The target is a cupin domain from Actinomycetes: MVSFLGRRSVGAVVVPPAEALDYRPAEWAGALVVVEHGTLEVECANGVGARFEAGAVLTFANVRPRRLLNPGAVPLVLSMVRPTPHRR

The starting binder is an antibody Fv, with VH and VL chains: VH: EVKLLESGGGLVQPGGSQKLSCAASGFTVGDHLMSWVRQAPGKGLEWIGEITFASGTTNYTPSLKDKFIISRDNAKNTLYLQMSKVRSEDTALYYCARLSSRGFEYWGQGTTLTVSS VL: DIVMTQAAFSNPVTLGTSASISCRSSKSVKNPAGYTALYWYLQKPGQSPQLLIYQLSKLGSGVPDRFSSSGSGTDFTLRISRVEAEDVGVYYCAQGLDKPFTFGGGTKLEIK

The site combines target strand residues (A18, E19, H37, E41, E43, G47, G49, R51, R67, L69, N70) with loops at P16–P17 and P71–P75. At the start, VH lies against the P17–E19 stretch, E41, L69 and P71, while VL meets H37 and the P71–P75 loop. Numbering runs sequentially along each chain rather than following an antibody scheme.

All structures and binding changes here come from a model's assessment of each variant's interface, not from measurement. The starting design is the first lead.

## Trial 1

Do VH G30→T and VH A54→K make the binder–target association less stable? No, it is predicted to become more stable, and both mutations join the current lead.

In CDR-H1, G30 has no steady contact, whereas threonine grazes target R67. In CDR-H2, A54 only brushes target E43 and R67, while lysine rests against E43, a plausible partner for its positive charge, though target R66 is also close. VH T57 now meets target R51, VH S101 gains a backbone hydrogen bond with target P17, and VH F53 leaves target A18. Neither mutation can take sole credit.

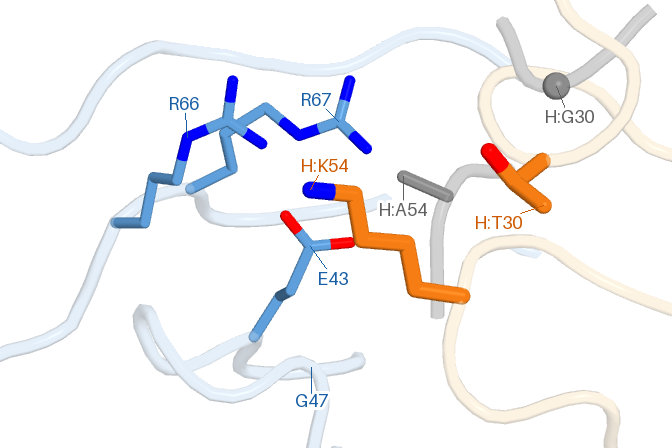
VH G30→T and A54→K near target E43, G47, R66 and R67, with old side chains gray, new ones orange and target residues blue. Each close-up shows one of several predicted models, with close polar atoms joined by dashes; the discussion ignores those that don't recur across predictions.

## Trial 2

Which binds more tightly, the variant with VH F53→W and VH K54→R or the current lead? Neither; their predicted binding is equivalent, so the lead stays.

Tryptophan keeps phenylalanine's contacts with target L69, N70 and P71 and adds A18 and E41. Arginine, however, gives up target E43 and sits near the like-charged R67. VH L33 also loses target A18, and VH T52 and T57 lose target R51. Gains and losses may cancel.

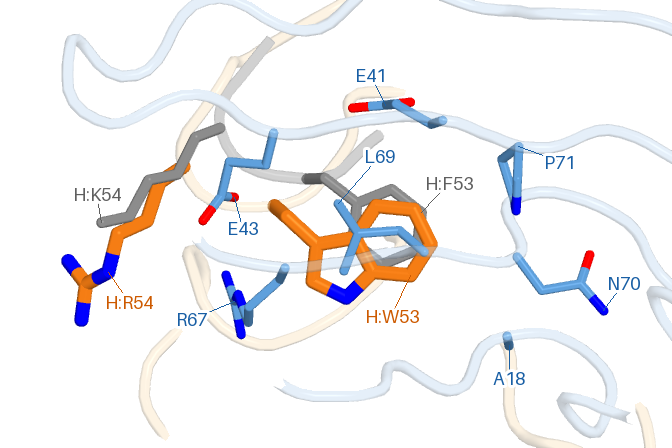
VH F53→W and K54→R with target A18, E41, E43, R67, L69, N70 and P71.

## Trial 3

What is the expected effect of VH T57→W? It should enhance binding, and it is carried forward.

Both residues lie against target R51, so this CDR-H2 position keeps its partner. A broad indole ring can cover more of an arginine than threonine can and interacts favorably with its positive charge, which may explain the gain.

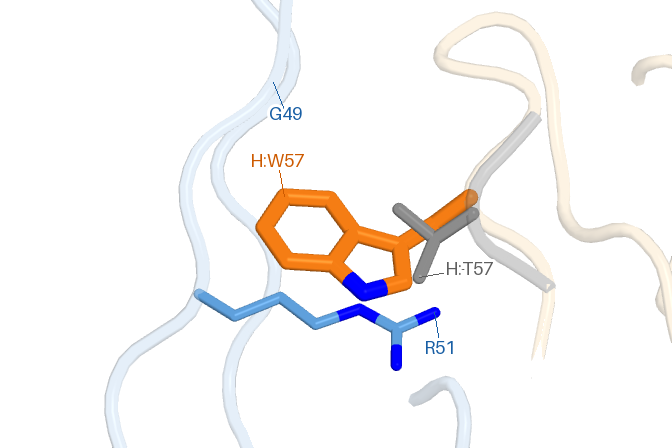
VH T57→W beside target G49 and R51.

## Trial 4

Do VH F53→A and VL K99→R destabilize the association? Yes, it is predicted to become far less stable, and both are dropped.

In the current lead, F53 covers target L69, N70 and P71, while K99 in CDR-L3 hydrogen-bonds to the P71 backbone near the like-charged target R51. The variant has no reliable modelled position, so its contacts are unknown. Removing the ring is a plausible cause, but the arginine may contribute.

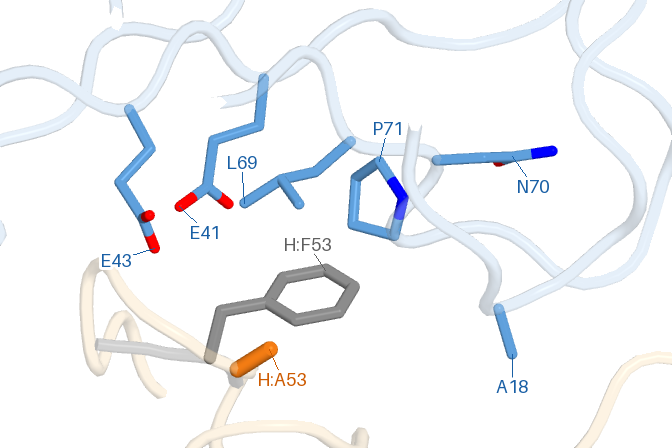
VH F53→A, overlaid on the earlier pose, with target A18, E41, E43, L69, N70 and P71.

## Trial 5

Compare the variant carrying VH F53→V and VH S100→G with the current lead: which binds more tightly? The lead does, by a wide predicted margin.

The variant cannot be placed with confidence. Valine is hydrophobic but probably too short to span target L69, N70 and P71. S100 only skims target P17 and A18, yet glycine could loosen CDR-H3, so the blame cannot be divided.

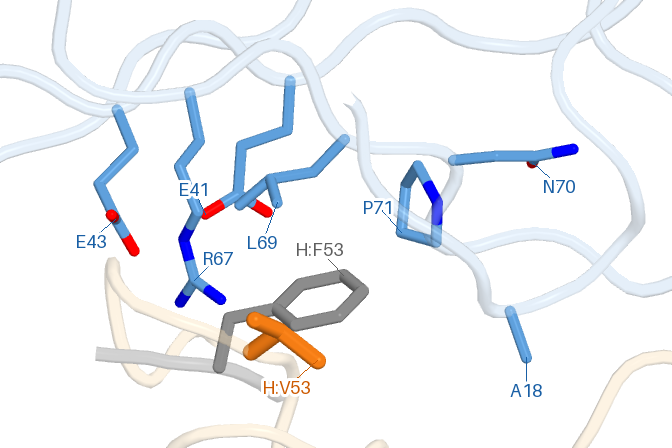
VH F53→V, overlaid on the earlier pose, with target A18, E41, E43, R67, L69, N70 and P71.

## Trial 6

How is VL N31→D expected to affect binding? It should diminish binding, so it is left behind.

In CDR-L1, asparagine just brushes target V74. Aspartate presses against V74 and H37 and hydrogen-bonds to the histidine. Elsewhere, VH S101 gains a hydrogen bond to target E19 and VL Y35 reaches target P17. But Y35 loses V74, VL A33 loses H37, and VL Y39 loses its bond to the target A73 backbone. The new contacts seem not to repay the disturbance.

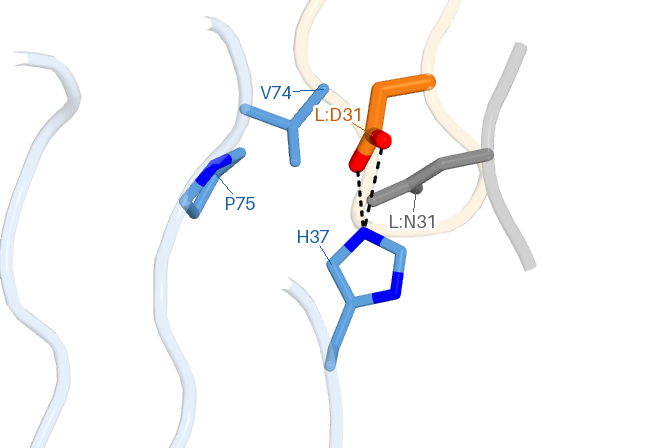
VL N31→D near target H37, V74 and P75.

## Trial 7

Do VH L33→Y and VH S100→W make the complex less stable? Yes, much less so in the prediction, and neither is kept.

L33 in CDR-H1 nestles against target A18 and P71, and S100 lightly touches target P17 and A18. No dependable arrangement emerges for the variant. Two large rings may crowd this area, though this trial cannot separate their effects.

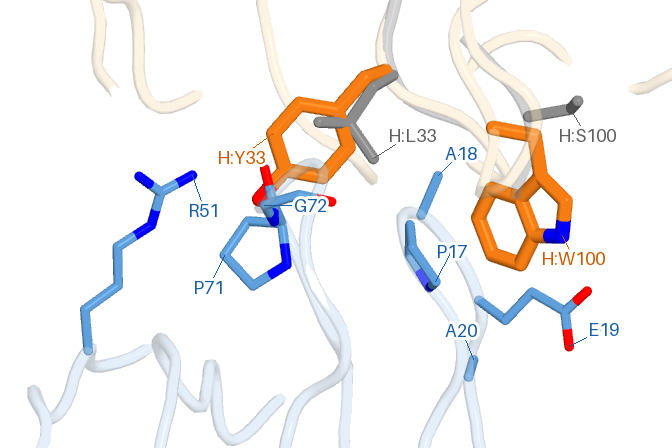
VH L33→Y and S100→W, overlaid on the earlier pose, with target P17, A18, E19, A20, R51, P71 and G72.

## Trial 8

Which holds the target more tightly, the VL L97→Y variant or the current lead? The lead does; the variant's predicted binding is far weaker.

Leucine in CDR-L3 grazes target V74, and tyrosine merely grazes V74 and A73. VL Y39 loses its hydrogen bond to the A73 backbone, while VH S101 gains target P16 and VL Y35 gains target P17. These modest shifts do not explain so large a drop.

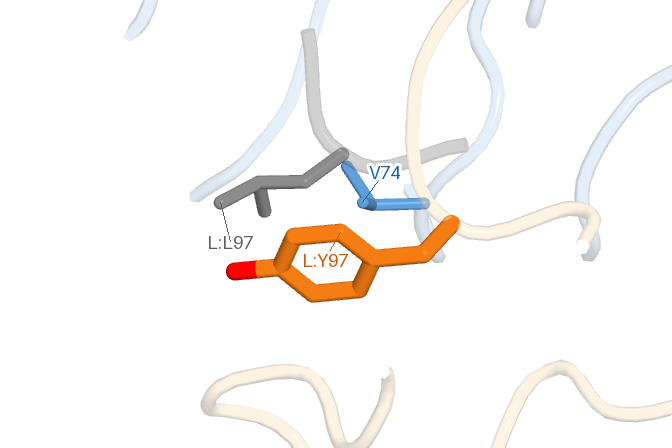
VL L97→Y beside target V74.

## Trial 9

What should VL N31→P do to binding? It is expected to diminish it greatly, and the lead is unchanged.

Proline sits against target H37 and V74, where asparagine only brushed V74. VH K54 gains a backbone hydrogen bond with target E43, and VH S101 reaches target P16, but VL Y35 loses both V74 and P75. As with aspartate, closer contact at position 31 seems to come at Y35's expense, perhaps because CDR-L1 changes shape.

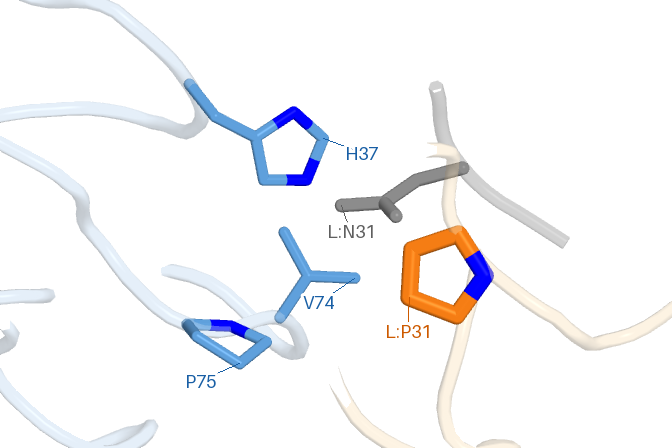
VL N31→P with target H37, V74 and P75.

## Trial 10

Does VH L33→Y by itself make the association less stable? Yes, it is predicted to be far less stable, so leucine stays.

Again no trustworthy pose is found, so tyrosine is enough to reproduce the result of trial 7 without VH W100. The space against target A18 and P71 probably suits a compact hydrophobic side chain better than a long ring with a polar tip.

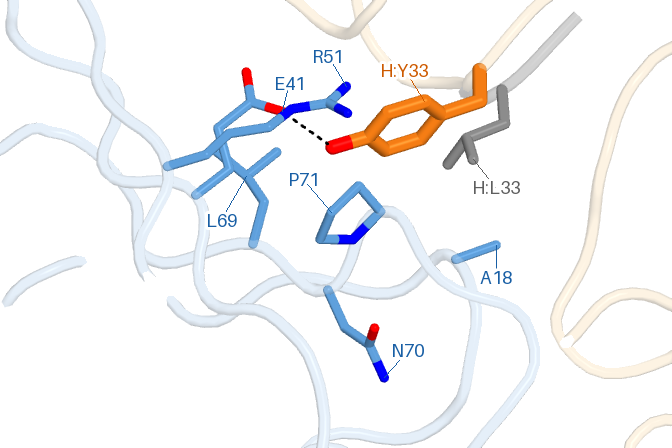
VH L33→Y with target A18, E41, R51, L69, N70 and P71.

## Trial 11

Set the VH L99→F variant against the current lead: which binds more tightly? The variant is predicted to, and it becomes the lead.

This CDR-H3 position switches from target A18 to target A73, whose small side chain may let a flat ring lie close to the loop. VL Y39 loses its hydrogen bond to the A73 backbone here too, so that loss alone is unlikely to explain trials 6 and 8.

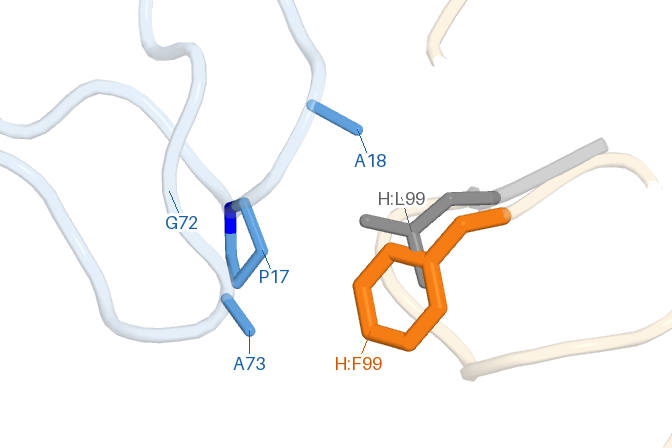
VH L99→F among target P17, A18, G72 and A73.

## Trial 12

What effect is expected from VH L33→I with VH S100→T? They should enhance binding, and both are retained.

Isoleucine keeps leucine's contacts with target A18 and P71, and threonine skims target P17 and A18 as serine did. VH S55 gains a backbone-to-backbone hydrogen bond with target G47. Both new side chains branch near the backbone and might steady their loops, but their separate contributions are unknown.

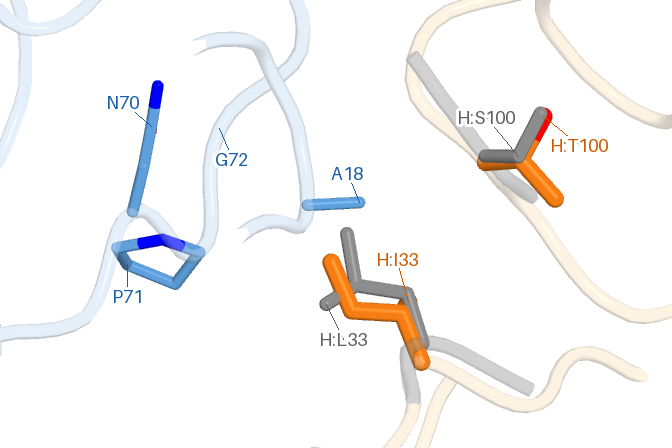
VH L33→I and S100→T near target A18, N70, P71 and G72.

## Trial 13

Does VH F53→L destabilize the association? Yes, sharply, according to the prediction, so it is discarded.

Phenylalanine now spans target A18, L69, N70 and P71, whereas leucine retains only L69. With the mutation isolated, the likely lesson is that hydrophobicity is not enough and the patch needs a broad ring. That fits the results with alanine, valine and tryptophan.

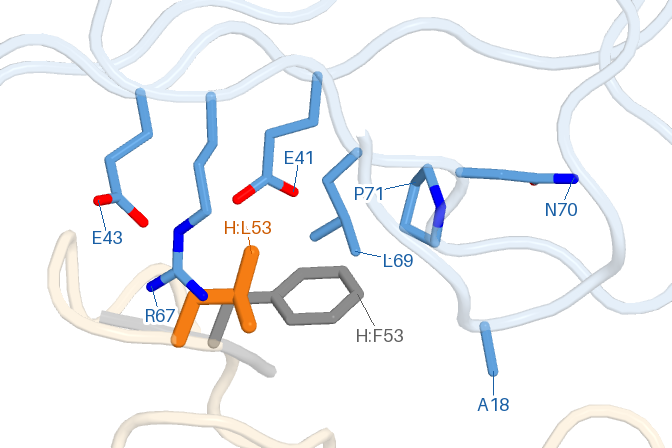
VH F53→L with target A18, E41, E43, R67, L69, N70 and P71.

## Trial 14

Which binds more tightly, the variant with VL P32→A and VL L97→F or the current lead? Neither; they look equivalent in the prediction, and the lead stands.

Proline and alanine both just brush target H37. Phenylalanine gives up leucine's slight touch on target V74 and finds no steady partner. Both positions appear peripheral. Since a ring is tolerated here, tyrosine's hydroxyl may have mattered in trial 8, though the surrounding sequence also differs.

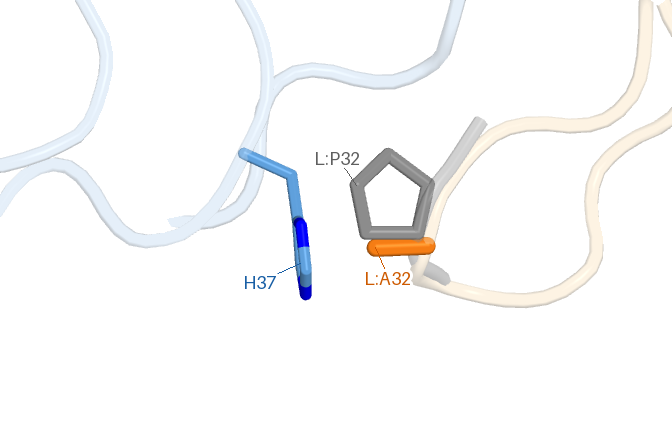
VL P32→A beside target H37.

## Trial 15

How are VH I33→T and VL A33→L expected to affect binding? They should diminish it, and neither is adopted.

Threonine loses target P71 and only grazes A18, whereas VL position 33 rests against target H37 with either side chain. The smaller, more polar VH residue is the likelier cause, but the leucine is not tested alone.

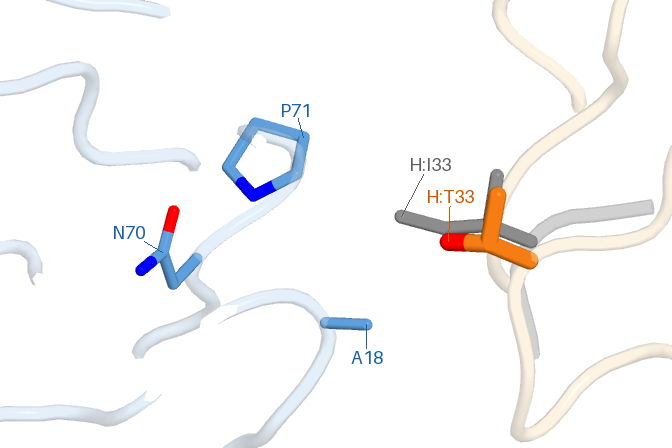
VH I33→T with target A18, N70 and P71.

## Trial 16

Does VH N59→G make the association less stable? No, predicted stability is about the same, and the lead keeps asparagine.

N59 in CDR-H2 makes only glancing contact with target R51, and glycine makes none that persists. That touch apparently contributes little.

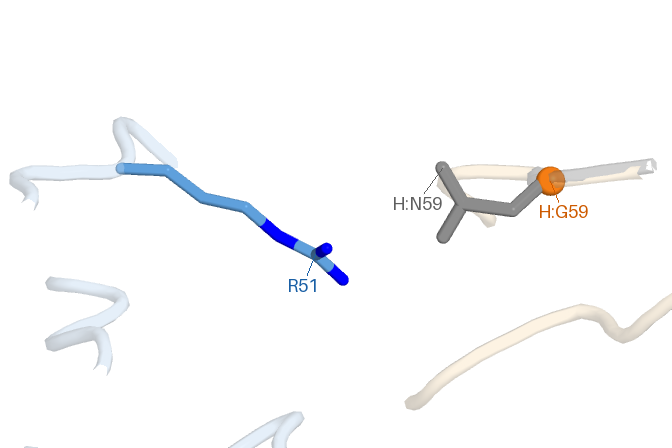
VH N59→G near target R51.

## Trial 17

Compare the variant carrying VL A33→E and VL Y35→K with the current lead: which binds more tightly? The lead does, by a large predicted margin.

Glutamate trades target H37 for V77, and lysine has no steady contact where tyrosine covered target V74 and P75. VL N31 and P32 settle against target V74 and H37, respectively, without making up the loss. Charged side chains probably suit this largely nonpolar patch poorly, although neither mutation is isolated.

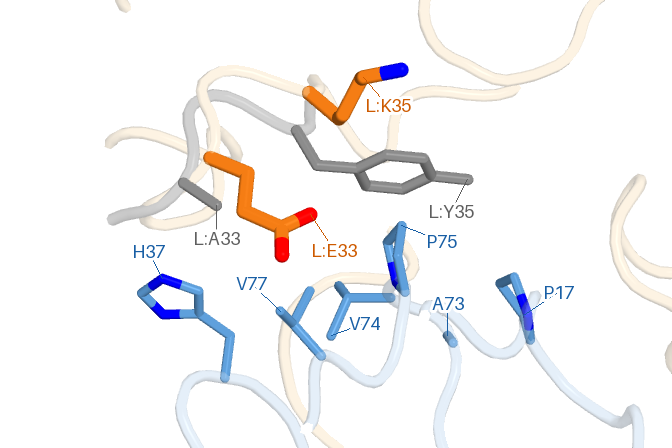
VL A33→E and Y35→K with target P17, H37, A73, V74, P75 and V77.

## What the target wants

The best design overall is the lead from trial 12: VH: EVKLLESGGGLVQPGGSQKLSCAASGFTVTDHIMSWVRQAPGKGLEWIGEITFKSGWTNYTPSLKDKFIISRDNAKNTLYLQMSKVRSEDTALYYCARFTSRGFEYWGQGTTLTVSS VL: DIVMTQAAFSNPVTLGTSASISCRSSKSVKNPAGYTALYWYLQKPGQSPQLLIYQLSKLGSGVPDRFSSSGSGTDFTLRISRVEAEDVGVYYCAQGLDKPFTFGGGTKLEIK

It carries VH G30→T, L33→I, A54→K, T57→W, L99→F and S100→T, with VL unchanged. Its interface is modelled confidently, and its predicted binding is far better than at the start.

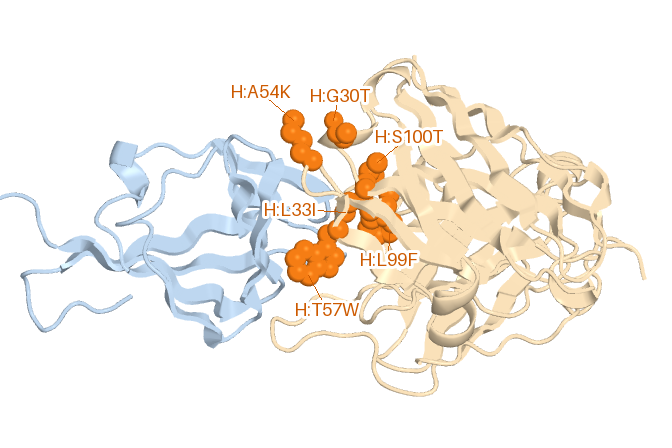
The whole final complex, with the target pale blue, the binder pale orange and side chains that differ from the start as orange spheres.

The predictions favor a broad aromatic ring at VH 53 over target A18 and L69–P71, beside a compact hydrophobic residue, isoleucine or leucine, at VH 33. They also favor tryptophan at VH 57 against target R51 and phenylalanine at VH 99 against target A73. In VL, they support keeping Y35 on target V74 and P75, and N31 nearby.

Polar contacts surround this core, though none is tested in isolation. VH D31 forms a salt bridge with target R67, VH T52 hydrogen-bonds to target R51, and VH S55 to target E41 and G47. VH S101 bonds to the target P17 backbone, and VL K99 to that of P71.

The predictions argue against smaller, nonaromatic residues at VH 53, tyrosine at VH 33 or VL 97, aspartate or proline at VL 31, and the charged pair at VL 33 and 35. An added contact is not worth pursuing if it pulls a well-placed neighbor off the target.